Interviewer: One glutamate stands out at this site, sitting on a target strand with binder arginines converging on it. It belongs to a NirD/YgiW/YdeI family stress tolerance protein from an unclassified Endozoicomonas, possibly just one domain of it.

The target sequence is: MKGLIFSGLCFLSLPAFSENDLPLPSPPASAEAHDYKKQSIEQVIDSGDDDELVRLSGQIIKKLRCSIYLFRDKTGEIQIQIKNDDIPKKGLLFRSPTIIKGEVTKDPNKPIVVEADKILYVF

The starting design, a 63-residue minibinder, is: SEEEKKAYLYYLHYRYLYLKERSDEDEEAWEEARYVKRVRAEFLRENFGISNEDFMKWYQANQ

Modelled complex:
Amino acid sequence: MKGLIFSGLCFLSLPAFSENDLPLPSPPASAEAHDYKKQSIEQVIDSGDDDELVRLSGQIIKKLRCSIYLFRDKTGEIQIQIKNDDIPKKGLLFRSPTIIKGEVTKDPNKPIVVEADKILYVF
Amino acid sequence: SEEEKKAYLYYLHYRYLYLKERSDEDEEAWEEARYVKRVRAEFLRENFGISNEDFMKWYQANQ
């Protein structure tokens, strides 16, 4: 009934509901550090799966935009997303050896991003 | 029902897209987008036997 859109009553092709009317799902299992797979940036880009948990070793180069940073290792560069609450009060250490543990996001027509769960500096 | 499963799937899909568009600038939207994406992943696996990536590729190809 695609023609019903002409009515002034609204878009009735789907049930009219608020976000509060749907069941809230259980939270996903907690992210434990032991499940992060060590990979290079090249491996993530070439063969990584969406939602994969990865451990990257490299350096944070610069901030690209809100919460998004450029991360580099010997094999390439990738965008990482870092929650503001995960940034130390003194700020991020740029161009310092850093381990990123996070989740790969591959959305169509968008750059691949690793959404950081943990940031660990290596000395 | 099949119709209810499809409606819920599209609700999760459009909510993810809405939140993801804002996620670079709004950390609450980012956290919610991550949550919704994980919910969608579980729902897709349990009800349709596919992954988030498979669904997104299918959706993109059928625009």
């Amino acid at each position: 009934m695609k023609g019903l859109i002409f009515s002034g009553l609204c878009f009735l092709s789907l049930p009219a509901f608020s976000e509060n009317d749907l069941p809230l799902p259980s939270p996903p299992a907690s992210a434990e550090a032991h499940d992060y797979k060590k990979q290079s940036i090249e491996q993530v880009i070439d063969s990584g799966d969406d939602d994969e948990l990865v451990r990257l070793s490299g350096q944070i180069i610069k901030k690209l935009r809100c919460s998004i940073y450029l991360f580099r290792d010997k094999t390439g560069e990738i965008q990482i997303q870092i929650k503001n609450d995960d940034i130390p009060k003194k700020g991020l250490l740029f161009r310092s050896p850093t381990i990123i543990k996070g989740e790969v996001t591959k959305d169509p027509n968008k750059p691949i991003v690793v959404e950081a769960d943990k940031i660990l500096y290596v000395f | 029902s099949e119709e209810e499963k499809k409606a819920y799937l599209y609700y999760l899909h459009y909510r993810y897209l809405y939140l993801k568009e804002r996620s670079d600038e709004d950390e609450e939207a980012w956290e919610e987008a991550r949550y919704v994406k994980r919910v969608r992943a579980e729902f897709l696996r349990e009800n349709f036997g596919i992954s988030n990536e498979d669904f997104m590729k299918w959706y993109q190809a059928n625009q």

How do they meet?

Designer: All structures here are computed, and every effect on binding is inferred from them, not measured. That glutamate is target E103, paired with binder R34 and R38. They lie on the second of the binder's three helices, which also reaches a proline-rich target loop. Each trial is compared with the reference, the best design so far.

Interviewer: Good or bad for binding: A7E/E27L/Y35W/A41P?

Designer: Bad, by prediction. In helix 2, E27 hydrogen-bonds to the backbone of target N84, and Y35 lies against target P25 and P27. The variant has no reliable placement. Proline at 41 may disrupt the helix, but the edits cannot be separated.

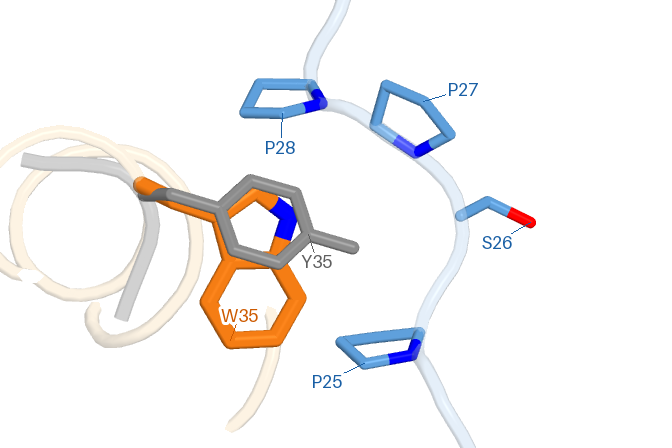
Y35W overlaid on the earlier pose near target P25 to P28, with the old side chain gray, the new one orange and target residues blue. Each close-up shows one of several predicted models, with close polar atoms joined by dashes; some don't hold up in repeat predictions, and the text doesn't count them.

Interviewer: Would D24Y/Y35W be a step backward?

Designer: Yes, predicted binding worsens. D24, in helix 1, forms a salt bridge with target R65, which tyrosine cannot keep. The model cannot settle on a complex, so the role of either new ring is unclear.

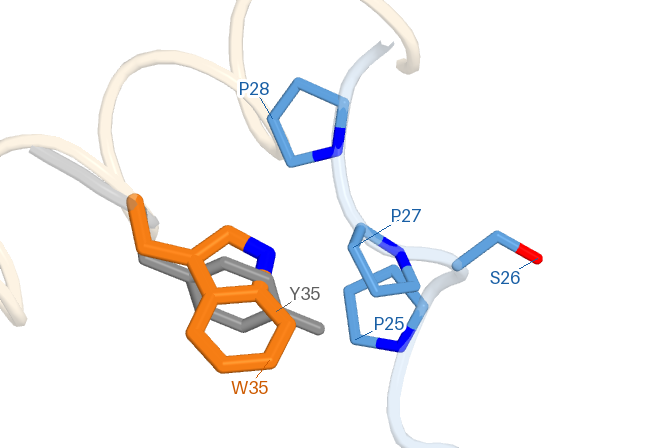
Y35W overlaid on the earlier pose beside target P25, S26, P27 and P28.

Interviewer: Can R38F/E42N be regarded as beneficial?

Designer: No, it is computed to be detrimental. R38 rests on target P28 and pairs with E103, while E42 only grazes P28. Phenylalanine removes the positive charge, a plausible reason the docking becomes uncertain.

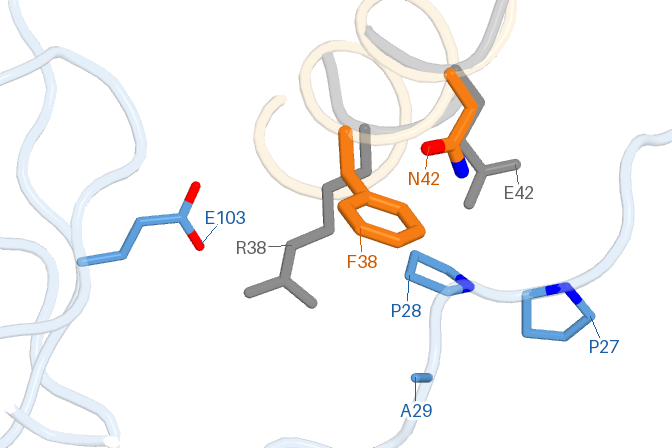
R38F and E42N overlaid on the earlier pose near target P28 and E103.

Interviewer: Would R15H/S23L/R34K/V39Y bind any differently from the reference?

Designer: Yes, more weakly in the model, with no dependable pose. R15 pairs with target E19, S23's backbone bonds to Q81, and V39 touches P25. R34 bridges target E103, E115 and D117, which lysine's compact charged tip may span less well.

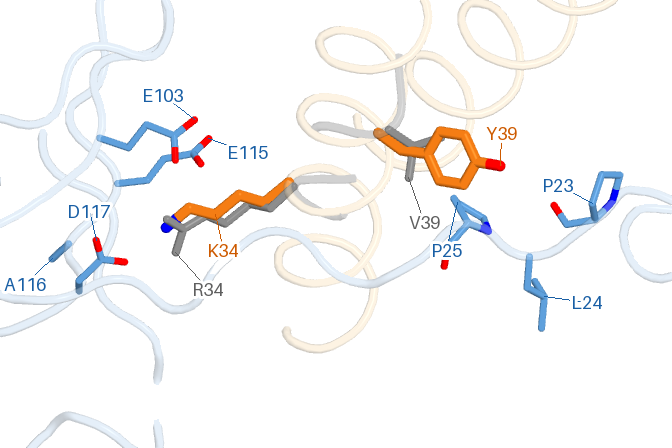
R34K and V39Y overlaid on the earlier pose near target P25, E103, E115 and D117.

Interviewer: Is A7L/Y16R/M56H/Q60W good or bad?

Designer: The prediction is bad. Y16 packs against and hydrogen-bonds to target D107, and M56, in helix 3, rests on P108; A7 and Q60 are peripheral. Arginine might seem suited to an aspartate, yet this combination yields no convincing complex.

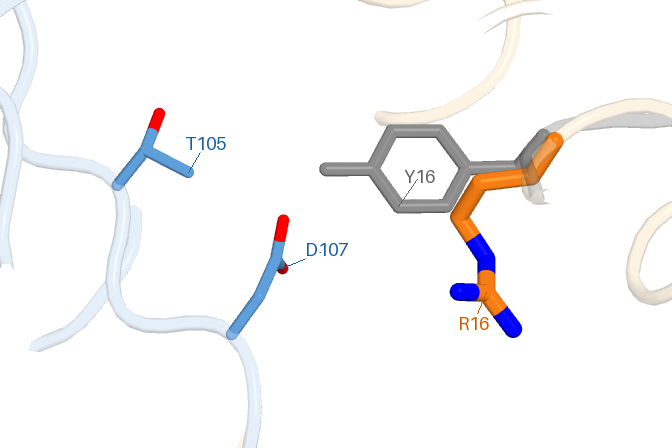
Y16R overlaid on the earlier pose near target T105 and D107.

Interviewer: Does A7R/R38E set the binder back?

Designer: Yes, modelled binding worsens and the placement becomes doubtful. A7 only brushes target L14. Reversing the charge at 38 would put an acid beside target E103, likely turning attraction into repulsion.

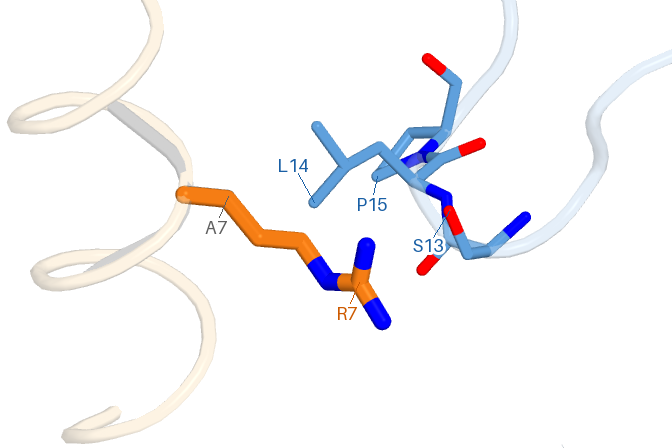
A7R overlaid on the earlier pose near target S13, L14 and P15.

Interviewer: Is W30Y/E31R/R34K/Y35R beneficial for engaging the target?

Designer: No, it is predicted to be detrimental. W30 covers target Q81, I82, K83 and E115, and E31 pairs with K83. Arginine at 31 would face a like charge, while position 35 loses its ring. No trustworthy pose emerges to test either explanation.

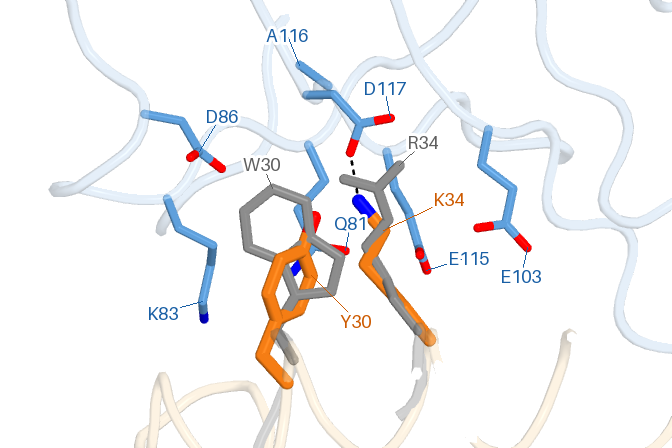
W30Y and R34K near target Q81, K83, E103, E115 and D117.

Interviewer: Would Y35R/K37N change how strongly it binds?

Designer: Yes, it is expected to bind more weakly, and its position is unresolved. K37 pairs with target D50 and D51 and hydrogen-bonds to T105. Asparagine is shorter and neutral, and arginine at 35 probably fits the prolines less well than a ring.

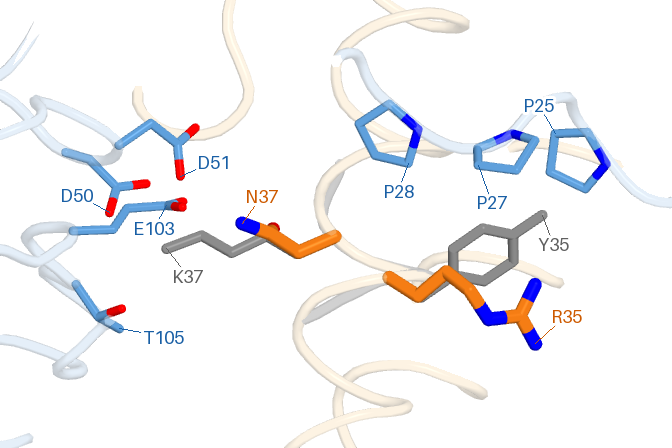
K37N and Y35R overlaid on the earlier pose near target P25, P27, D50 and D51.

Interviewer: Good or bad: A7L/R38H/A41E/M56S?

Designer: Bad, as modelled, without a credible docking. Mostly neutral histidine is a poor substitute for R38 opposite target E103. Glutamate at 41 would lie near target D51, and serine at 56 offers P108 little surface. Any of these could contribute.

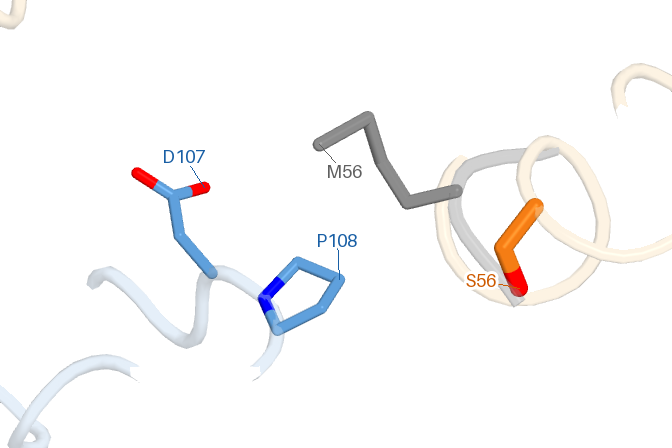
M56S overlaid on the earlier pose beside target D107 and P108.

Interviewer: Would Y35H/Q60L be a step backward?

Designer: No, the prediction is more like standing still. H35 gives up tyrosine's contacts with target P25 but packs against L24 and P27. L60 settles on target P108, which glutamine only skimmed. The changes may offset each other, and the starting design remains the reference.

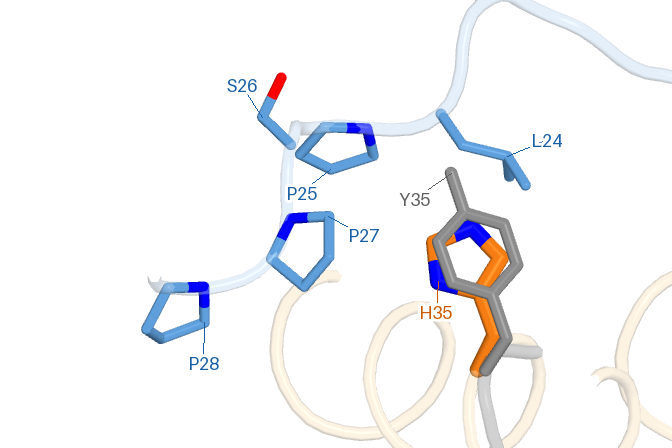
Y35H beside the target loop from L24 to P28.

Interviewer: Can Y16V/S23D/E27W/Q60L be considered beneficial?

Designer: No, it is computed to be detrimental, with no clear binding arrangement. Valine cannot keep Y16's hydrogen bond to target D107, and tryptophan adds bulk where E27 meets K83 and N84. Q60L was tolerated alongside Y35H, so suspicion leans toward the other edits.

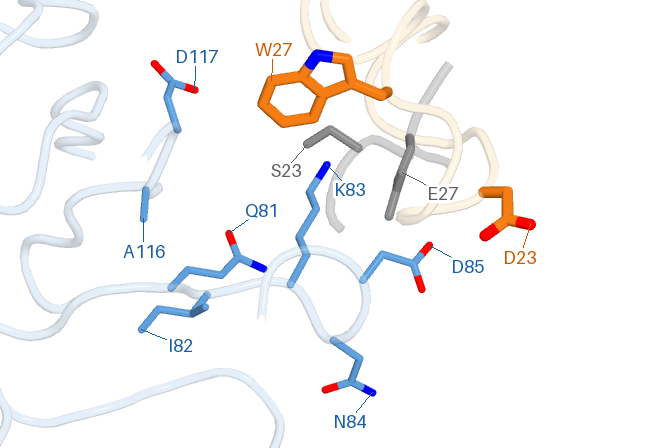
E27W and S23D near target Q81, K83, N84 and D85.

Interviewer: Would H13N/D24Y/E27D/Y35W bind any differently?

Designer: Yes, far more strongly by prediction, and it becomes the reference. Y24 trades the salt bridge with target R65 for packing on I68 and Q81, keeping its backbone bond to S67. W35 spreads across target L24 to P27, a broad ring suited to a proline-rich surface. The shorter D27 still bonds to the backbone of target N84. Elsewhere, binder K20 and S23 gain hydrogen bonds to Q81, and E21 pairs with K110.

D24Y/Y35W alone fared worse, so the rings apparently need E27D, H13N or both, although position 13 makes no steady target contact.

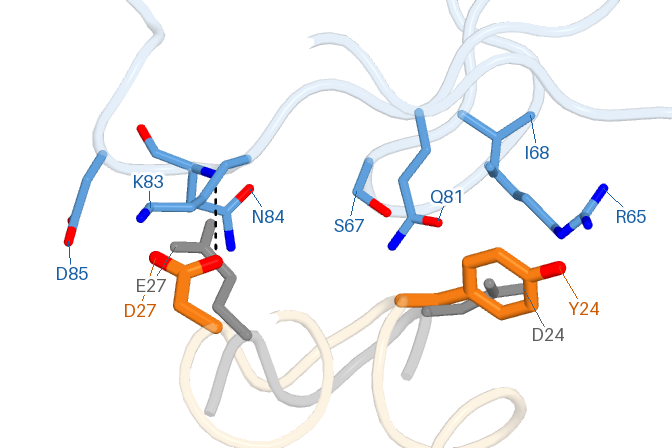
D24Y and E27D among target R65, S67, I68, Q81, K83 and N84.

Interviewer: Is Y8H/N52E/E53A/Q60L good or bad for binding?

Designer: Very bad in the model, which no longer places the binder reliably. Y8 just grazes target L24, and alanine would remove E53's charge near D49. But N52E swaps a hydrogen bond to target D51 for possible repulsion, and leucine cannot keep the bond Q60 now makes to N109.

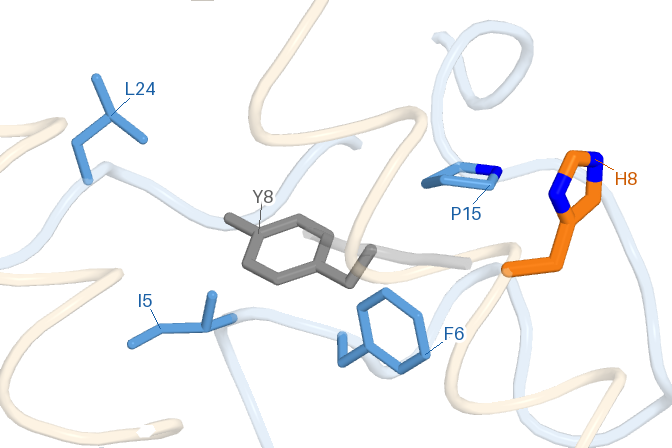
Y8H overlaid on the earlier pose near target I5, F6, P15 and L24.

Interviewer: Is Y11F/E21R/K37E/E53D a step backward?

Designer: Yes, predicted binding worsens sharply and no firm pose remains. Y11, against target P15, and E53, near D49, change conservatively. The charge reversals are likelier causes: E21 pairs with target K110, and K37 with D50, D51 and E103.

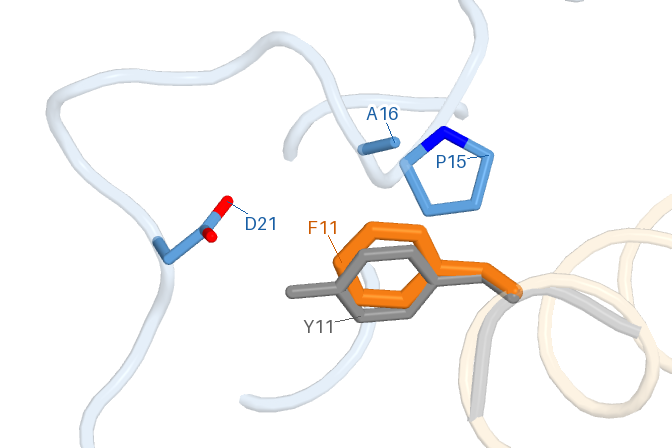
Y11F overlaid on the earlier pose near target P15, A16 and D21.

Interviewer: Can R15K/W30N be regarded as beneficial?

Designer: Yes, it is predicted to be beneficial, and it becomes the reference. K15 packs on target L24, where arginine had no steady partner. N30 only skims target Q81, K83 and E115, which tryptophan covered. The pose shifts: binder D27 gains a hydrogen bond to N84 and E53 meets D50, while R34 loses its salt bridge to E115, K37 its bond to T105, and V39 its contact with L24. Less bulk may let the binder reseat, but neither edit is isolated.

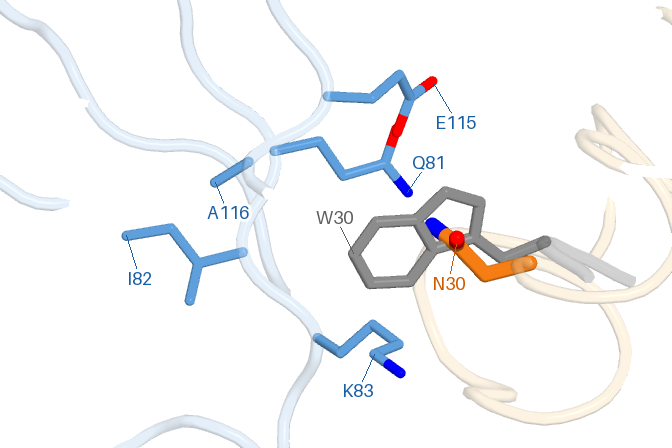
W30N beside target Q81, K83 and E115.

Interviewer: Would Y24D/E25D/N30W/W35Y leave binding any different?

Designer: Yes, it is computed to be far weaker. D24 regains target R65 but loses the packing on I68 and Q81. D25 scarcely reaches target C66, where E25 packed, and Y35 covers less of the proline loop. W30 recovers its contacts and binder R34 pairs with E115 again, so those gains seem unable to make up for the lost packing.

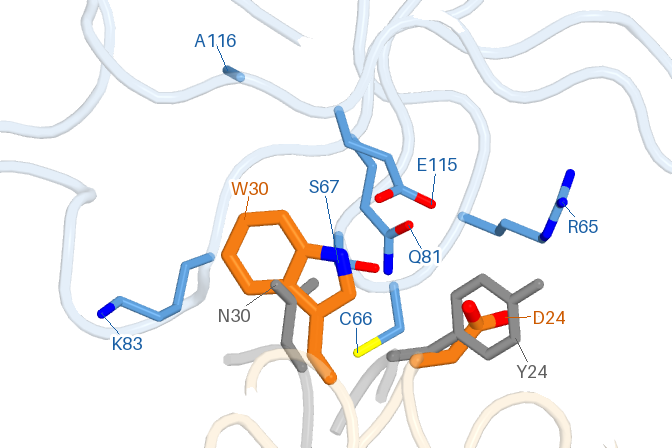
Y24D and N30W near target R65, S67, Q81, K83 and E115.

Interviewer: Good or bad: S51T/Y59W?

Designer: Good, by prediction, and both edits carry forward into the new reference. Position 51 is in a binder loop and 59 is in helix 3. Neither touches the target steadily before or after, so contacts do not explain the gain.

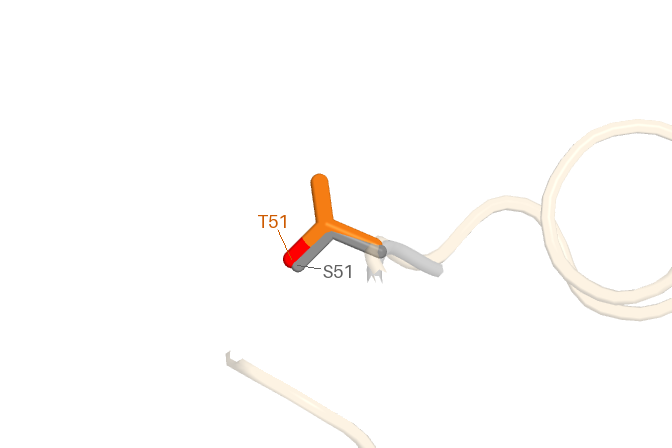
S51T, with no target residue close enough to be drawn.

Interviewer: Would E25A/K37Q/R38N/E53Q set the design back?

Designer: Yes, modelled binding worsens greatly and the complex becomes uncertain. Neutral amides cannot maintain K37's salt bridges to target D50 and D51, or R38's to E103. The packing of E25 on target C66 and E53 on D50 is also at risk.

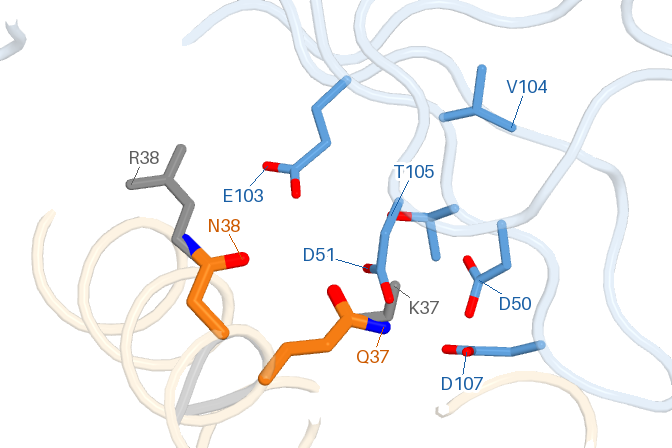
K37Q and R38N overlaid on the earlier pose near target D50, D51 and E103.

Interviewer: Is Y24L/D27L/R34N/W35R beneficial?

Designer: No, it is predicted to be strongly detrimental, with no believable pose. It removes the rings lying on target I68, Q81 and the prolines, along with R34's charge opposite E103 and D117. Leucine also lacks D27's capacity for side-chain hydrogen bonds around target N84 and D85.

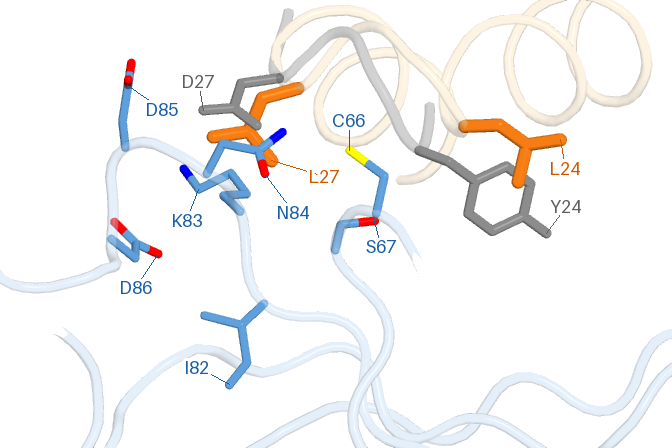
Y24L and D27L overlaid on the earlier pose near target S67, K83, N84 and D85.

Interviewer: Which design is best overall?

Designer: The one carrying H13N/R15K/D24Y/E27D/W30N/Y35W/S51T/Y59W. It is predicted to bind far better than the start, with a confidently modelled interface.

Its sequence is: SEEEKKAYLYYLNYKYLYLKERSYEDDEANEEARWVKRVRAEFLRENFGITNEDFMKWWQANQ

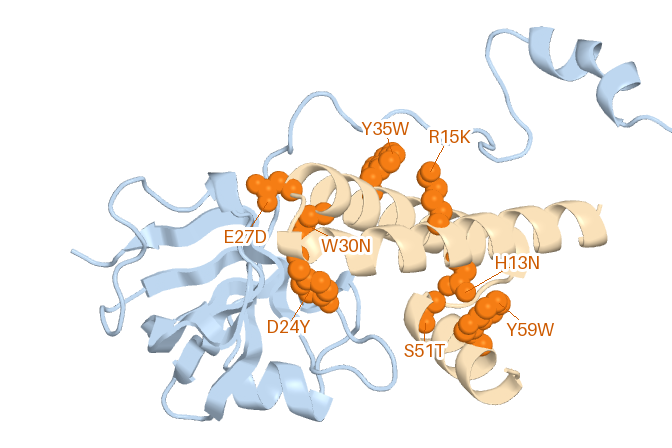
The final complex, with the target pale blue, the binder pale orange and side chains that differ from the start as orange spheres.

Interviewer: What does this target want from a binder?

Designer: The predictions favor positive side chains along helix 2: R34 and R38 facing target E103, with R34 also reaching D117, and K37 facing D50 and D51. They favor aromatics at 24, over target I68 and Q81, and at 35, along P25 to P28, in company with N13 and a short, polar D27 beside target N84. A small residue at 30 does well alongside K15.

Around that core, the favored design keeps binder acids E21 and E31 opposite target K110 and K83, and Y16, M56 and Q60 on the target loop from D107 to N109. The predictions argue against reversing or neutralizing the paired charges, placing large hydrophobic residues at 27, or putting arginine at 35. Because the edits come in groups, these preferences are best supported in combination.